Target, a GNAT family protein from Betaproteobacteria: MNIRRLLVSDAPAVQALRLAGLLEAPTAFGSSHEEEKDWPTSVVATLLQHGVDLAFFGAFRAQSLIGAVAFDRERVTHRSHKGLIWGMYVLPDYRSMGVARALLAHLLAFAADVPGVRQLNATVNSGNAIALRLFESFGFRAFGVEPDAMFIAGQFHSETHLCLHLSSTSTR

Starting nanobody (VHH), numbered sequentially along the chain: QVQLQESGGGLVQAGGSLRLSCAASGNTYRLLVMGWYRQAPGKEREFVAAIDWDGQTNYADSVKGRFTISRDNAKNTVYLQMNSLKPEDTAVYYCASHFGGYWGQGTQVTVSS

All structures and binding effects here were predicted, and none is an experimental finding.

## Variant 1: position 33

The p.Val33Thr replacement in CDR1 was predicted to be neutral for affinity. Valine had rested against target Leu47, whereas the similarly sized but more polar threonine only grazed target Val43 and Leu47. Binder Ala50 gained contact with target Val43, perhaps compensating. The starting design remained the running best.

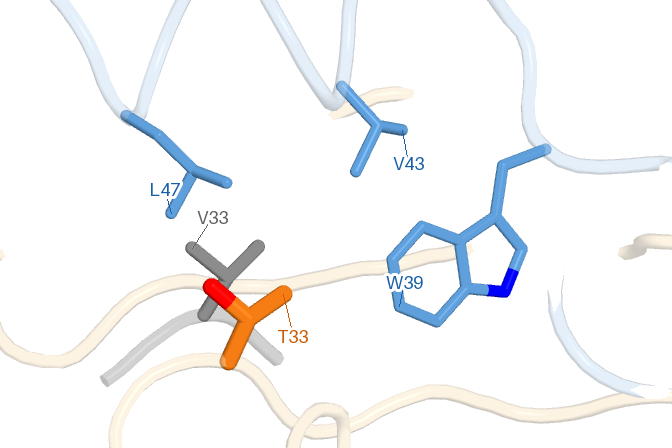
Close-up of p.Val33Thr, with the old side chain in gray, the new one in orange, and target Trp39, Val43 and Leu47 in blue. Throughout, dashed lines are the polar contacts of just the one model drawn; the text counts only contacts that most of the models share.

## Variant 2: position 98

With p.His98Tyr in CDR3, the binder was expected to bind more strongly. Histidine had only skimmed target Trp39, but tyrosine lay against target Glu36, Trp39, Val43, Val44 and Leu47, its larger ring probably filling this mostly hydrophobic patch better. Binder Tyr37 also gained hydrogen bonds to the target backbone at Asp38 and Trp39. The replacement was carried forward.

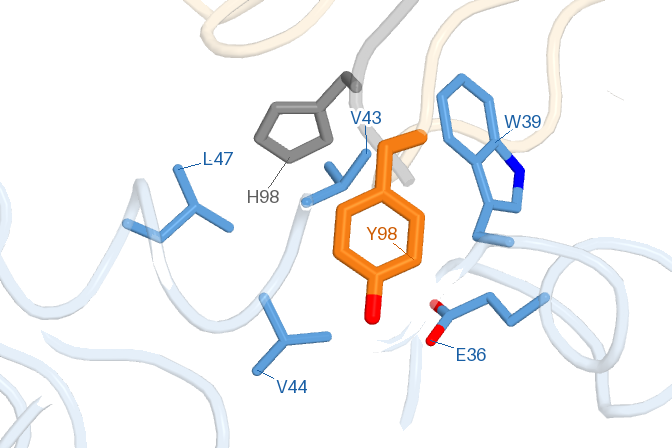
The p.His98Tyr replacement with target Glu36, Trp39, Val43, Val44 and Leu47.

## Variant 3: positions 50 and 53

The variant with p.Ala50Thr and p.Trp53Gly in CDR2 had greatly diminished predicted binding. Threonine sat closer than alanine to target Trp39 and Val43, but glycine gave up nearly all of tryptophan's contact with target Arg75 and Val76. Binder Tyr29 lost contact with target Val76 and Arg79, and binder Asp54 approached the like-charged target Asp53. Weaker coverage of the target's Arg75 loop was a plausible cause, though neither replacement was isolated. Both were dropped.

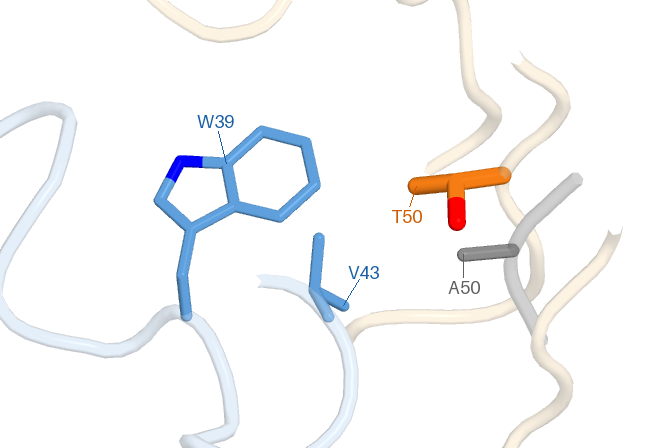
The p.Ala50Thr replacement with target Trp39 and Val43.

## Variant 4: positions 58 and 99

Together, p.Asn58Thr in CDR2 and p.Phe99Leu in CDR3 enhanced predicted affinity. Threonine stayed against target Val43 but lacked asparagine's hydrogen bond to target Ser42. Leucine retained phenylalanine's contacts with target Arg18 and Trp86 but no longer reached target Leu47. These losses did not explain the improvement. Both replacements entered the running best.

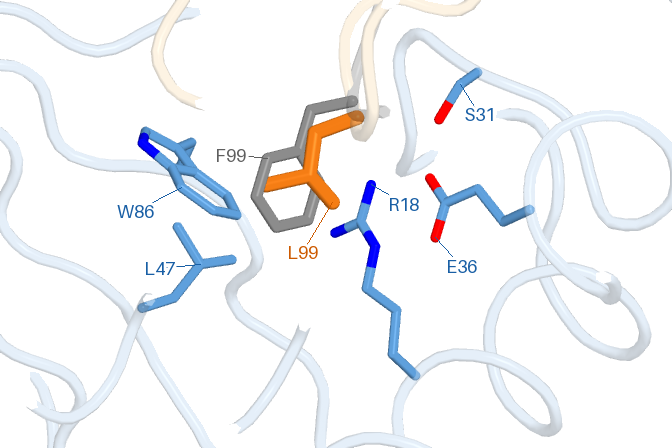
The p.Phe99Leu replacement with target Arg18, Leu47 and Trp86.

## Variant 5: positions 35 and 98

Edited by p.Gly35Arg in CDR1 and p.Tyr98Asp in CDR3, the binder was expected to bind far less strongly. No reliable bound structure emerged, so the new contacts were unknown. Arginine may have crowded the space glycine left beside target Trp39, while aspartate put a negative charge where tyrosine had met hydrophobic residues and target Glu36. Neither was kept.

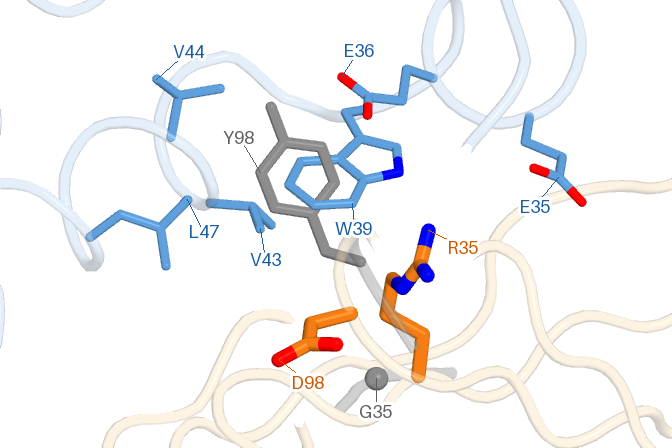
The p.Tyr98Asp and p.Gly35Arg replacements with target Glu36, Trp39, Val43 and Leu47.

## Variant 6: positions 53, 98 and 99

For the variant combining p.Trp53Asp, p.Tyr98Val and p.Leu99Met, computed binding was greatly diminished. The binder could not be placed on the target with confidence. The old side chains had covered, respectively, target Arg75, the target's Trp39 patch, and target Arg18 and Trp86. Removing both aromatic rings was probably costly, but blame could not be apportioned. The running best stood.

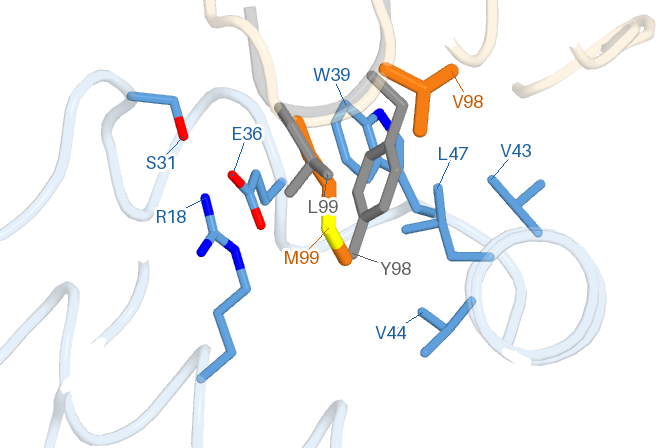
The p.Leu99Met and p.Tyr98Val replacements with target Arg18, Glu36, Trp39 and Leu47.

## Variant 7: position 52

The p.Asp52Ser replacement in CDR2 enhanced modelled affinity. Aspartate had hydrogen-bonded to target His50, whereas serine merely brushed target Thr46. Elsewhere, binder Arg30 gained a salt bridge to target Asp72 and binder Thr58 a hydrogen bond to target Ser42, although binder Tyr37 lost some contact. The smaller, uncharged residue may have let its neighbors settle more favorably. Serine was carried forward.

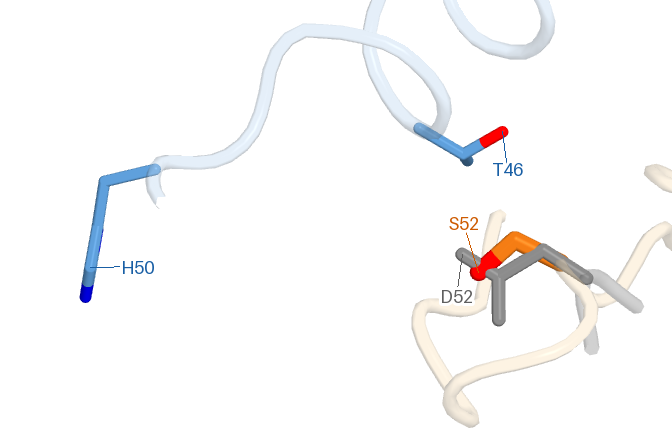
The p.Asp52Ser replacement with target Thr46 and His50.

## Variant 8: position 58

With the reversion p.Thr58Asn, the binder was predicted to bind less strongly. Both side chains hydrogen-bonded to target Ser42 and lay against target Ser42 and Val43, so these contacts did not account for the difference. Threonine's branched, less flexible shape may have suited the helix surface better. This variant showed that threonine helped in its own right in the running best, where it stayed.

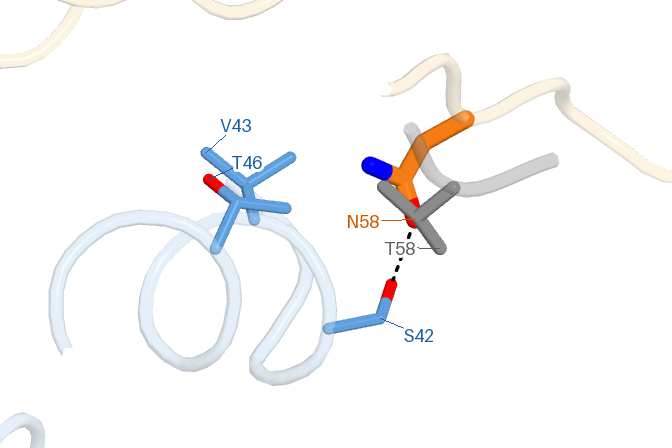
The p.Thr58Asn replacement with target Ser42, Val43 and Thr46.

## Variant 9: position 99

The p.Leu99Ser variant showed diminished predicted binding. Serine made a backbone hydrogen bond to target Ser31 but surrendered leucine's contacts with target Arg18 and Trp86, and binder Thr58 disengaged from target Ser42. The new polar bond apparently could not replace nonpolar bulk against the target's tryptophan ring. Leucine was retained.

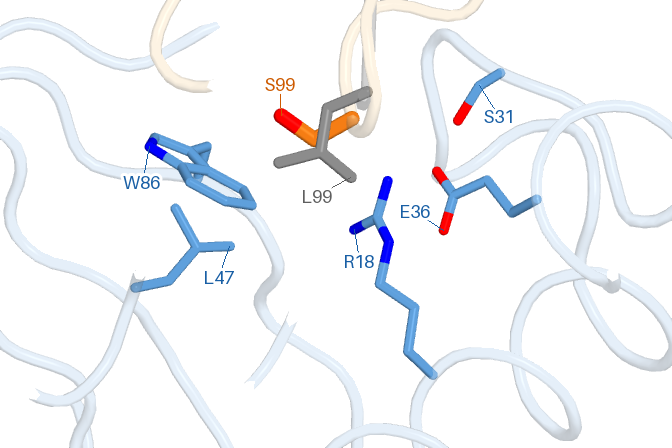
The p.Leu99Ser replacement with target Arg18, Ser31 and Trp86.

## Variant 10: position 101

The p.Gly101Tyr replacement in CDR3 reduced computed affinity. Tyrosine leaned on target Glu35, which glycine had scarcely reached, but the salt bridge from binder Arg30 to target Asp72 disappeared. A ring against an acidic side chain may have offered little in exchange for glycine's backbone freedom. Glycine remained.

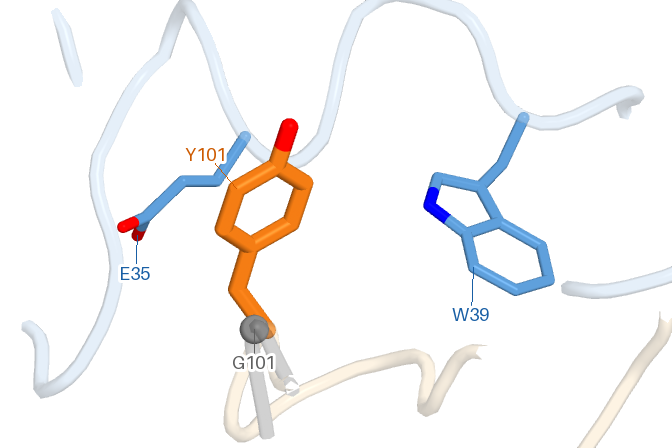
The p.Gly101Tyr replacement with target Glu35 and Trp39.

## Variant 11: positions 30, 50 and 96

Given p.Arg30His, p.Ala50Ile and p.Ala96Phe, one in each CDR, the binder was expected to bind far more weakly. The modelled complex was too uncertain to assign new contacts. Arginine had paired with target Asp72 and touched target Leu84, roles that the shorter, mostly neutral histidine was unlikely to fill. The alanines had lain near target Val43 and against target Trp39, respectively, where larger residues may have clashed. The causes could not be separated, and all three replacements were discarded.

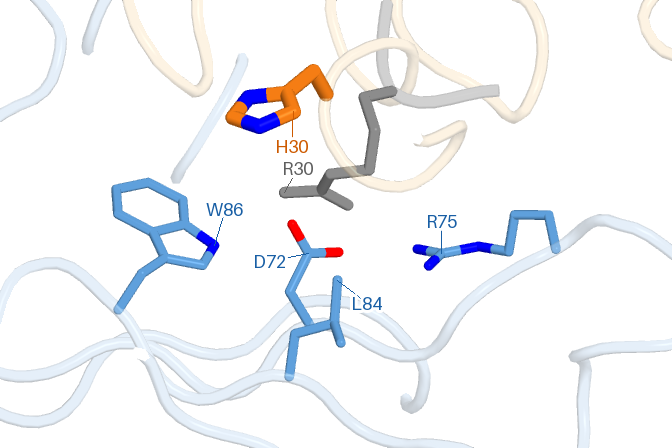
The p.Arg30His replacement with target Asp72, Arg75, Leu84 and Trp86.

## Variant 12: position 52

In the p.Ser52Tyr variant, predicted binding was diminished. Tyrosine reached target Leu47 and Leu54, well beyond serine's light contact with target Thr46. However, binder Thr58 lost its hydrogen bond to target Ser42, and binder Leu32 traded target Asp72 for Arg75. The added bulk seemed to displace neighboring interactions, and serine was kept.

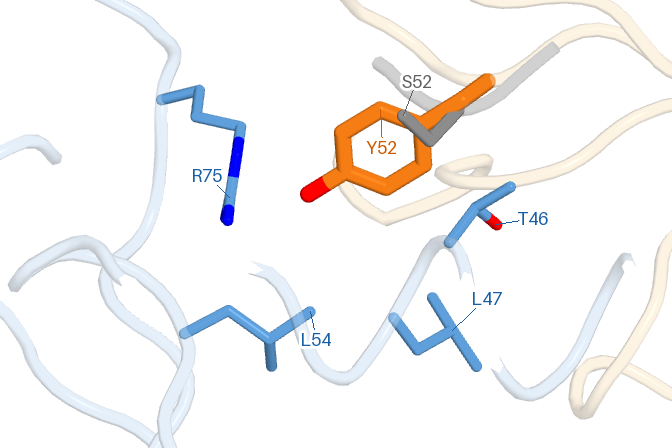
The p.Ser52Tyr replacement with target Thr46, Leu47, Leu54 and Arg75.

## Variant 13: positions 97 and 101

The paired CDR3 replacements p.Ser97Tyr and p.Gly101Leu sharply reduced predicted affinity. Tyrosine made only the same marginal contact with target Trp39 as serine, while leucine settled against target Ser31 and Glu35. Binder Thr58 lost its hydrogen bond to target Ser42, but the contacts poorly explained so large a decline. Extra bulk may have strained CDR3. Neither replacement was adopted.

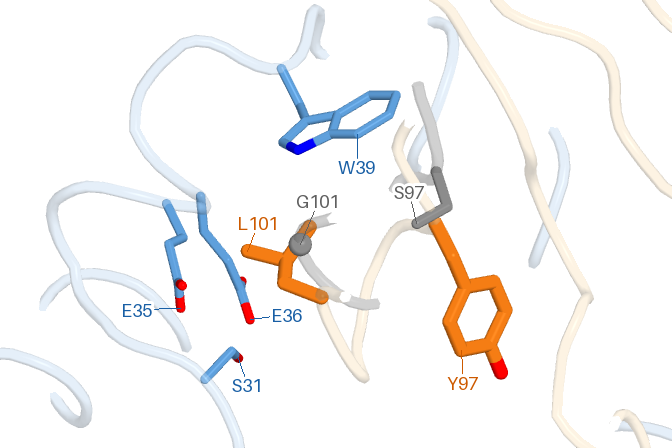
The p.Gly101Leu and p.Ser97Tyr replacements with target Ser31, Glu35, Glu36 and Trp39.

## Variant 14: position 98

After p.Tyr98Phe, the binder was expected to bind far less strongly. Phenylalanine still covered target Trp39, Val43, Val44 and Leu47, but tyrosine's contact with target Glu36 was gone. Since the residues differ only by a hydroxyl, a polar interaction with that glutamate may have mattered, although no hydrogen bond was identified there. Tyrosine stayed.

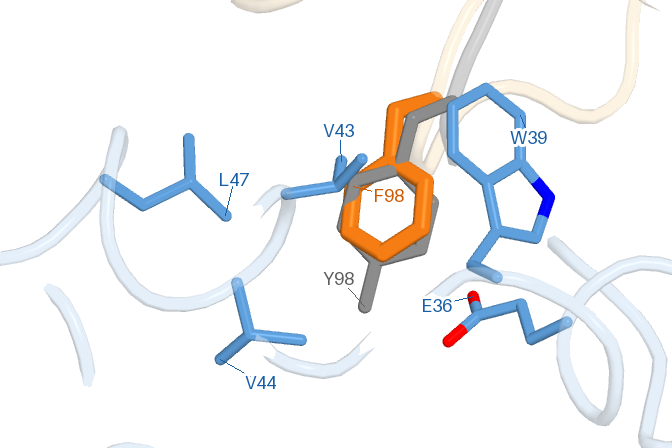
The p.Tyr98Phe replacement with target Glu36, Trp39, Val43, Val44 and Leu47.

## Variant 15: positions 96 and 97

The variant carrying p.Ala96Leu and p.Ser97Gly had much diminished modelled binding. Both positions met target Trp39 as before, the first closely and the second faintly. Further away, binder Arg30 and Leu32 lost their interactions with target Asp72, and binder Thr58 its hydrogen bond to target Ser42. Leucine may have shifted the binder, or glycine loosened CDR3. The running best was unchanged.

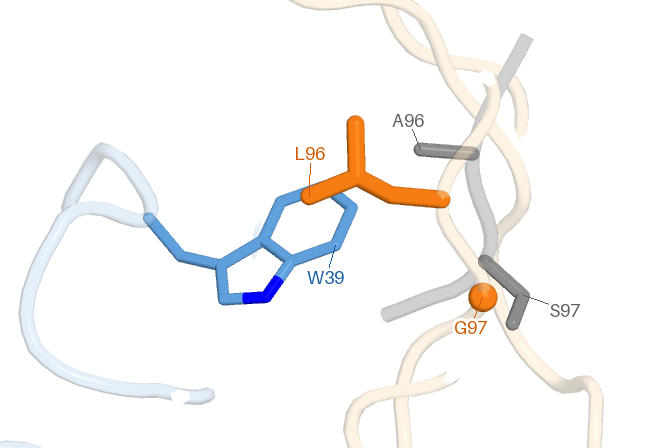
The p.Ala96Leu and p.Ser97Gly replacements with target Trp39.

## Variant 16: positions 54, 56 and 57

The CDR2 replacements p.Asp54Asn, p.Gln56Asn and p.Thr57Lys together enhanced predicted affinity. Where aspartate had made no lasting contact, binder Asn54 lay against target His50 and hydrogen-bonded to it. Binder Asn56 kept glutamine's contact with target Thr46 and added hydrogen bonds to the target backbone at Thr46 and Gln49. Binder Lys57, like threonine, hardly engaged target Thr46, while binder Ser52 gained a hydrogen bond to target His50. This polar network plausibly explained the gain, though no single replacement could be credited. All three were carried forward.

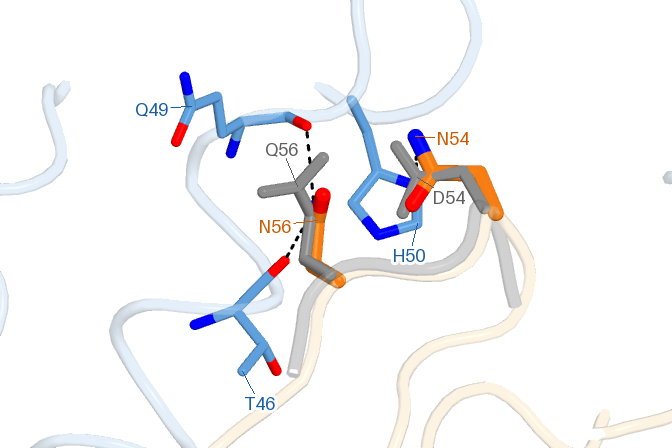
The p.Gln56Asn and p.Asp54Asn replacements with target Thr46, Gln49 and His50.

## Variant 17: position 52

With p.Ser52Leu, the binder was predicted to bind more weakly. Leucine touched target Thr46 and Leu47 but could not supply serine's hydrogen bond to target His50. Binder Leu32 also lost contact with target Leu47, Asp72 and Arg75. Taken with the aspartate and tyrosine results, this suggested a preference for a small, neutral, polar side chain. Serine was retained.

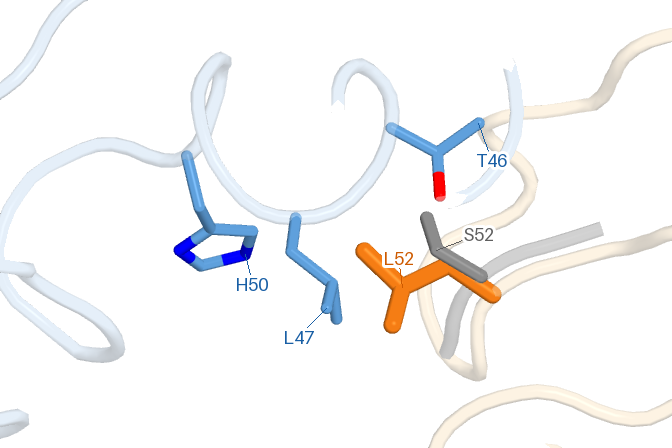
The p.Ser52Leu replacement with target Thr46, Leu47 and His50.

## Variant 18: position 98

For the p.Tyr98Asn variant, computed binding was greatly diminished. Asparagine held no consistent contact where tyrosine had spanned target Glu36, Trp39, Val43, Val44 and Leu47. Polarity without a large ring was apparently insufficient, just as the ring without its hydroxyl had been. The replacement was dropped.

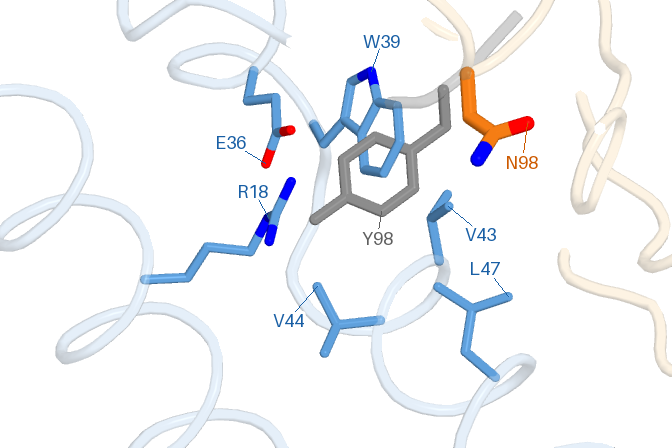
The p.Tyr98Asn replacement with target Glu36, Trp39, Val43, Val44 and Leu47.

## Final design

Variant 16 was the overall best, with far better predicted binding than the start. It carried p.Asp52Ser, p.Asp54Asn, p.Gln56Asn, p.Thr57Lys, p.Asn58Thr, p.His98Tyr and p.Phe99Leu.

Final sequence: QVQLQESGGGLVQAGGSLRLSCAASGNTYRLLVMGWYRQAPGKEREFVAAISWNGNKTYADSVKGRFTISRDNAKNTVYLQMNSLKPEDTAVYYCASYLGGYWGQGTQVTVSS

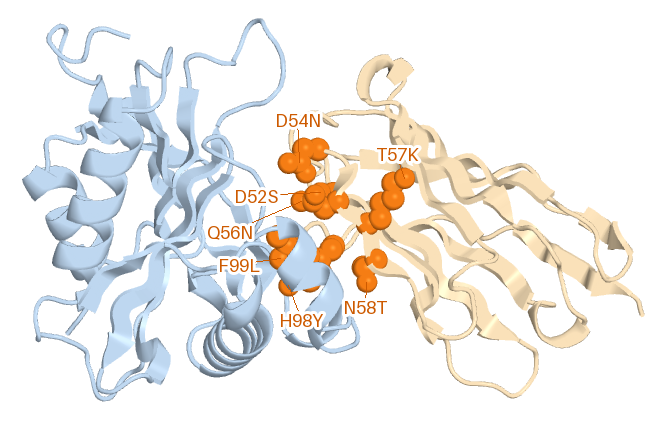
The whole final complex, with the target in pale blue, the binder in pale orange, and side chains differing from the start as orange spheres.

## What the predictions favored

Above all, the predictions favored tyrosine at binder position 98, spanning target Glu36 and the hydrophobic patch of Trp39, Val43, Val44 and Leu47. Histidine, phenylalanine and asparagine each fared worse. Binder Tyr37, Phe47 and Ala96 also surrounded target Trp39, and binder position 99 preferred nonpolar leucine to serine against target Arg18 and Trp86.

In CDR2, the predictions favored short, neutral hydrogen-bonding residues: binder Ser52 and Asn54 facing target His50, binder Asn56 facing the target backbone at Thr46 and Gln49, and binder Thr58 at target Ser42. The serine and threonine had individual support, the asparagines only as part of a group. Binder Tyr29, Leu32 and Trp53 covered target Arg75, but none was varied alone.

The predictions disfavored bulk at binder positions 52 and 101, even when it added contact. Larger residues at binder positions 35, 50, 96 and 97, and removal of binder Trp53, appeared only in combined variants with much weaker predicted binding, so those cautions were less certain. New local contact often came at the expense of existing interactions elsewhere, notably with target Ser42 and Asp72.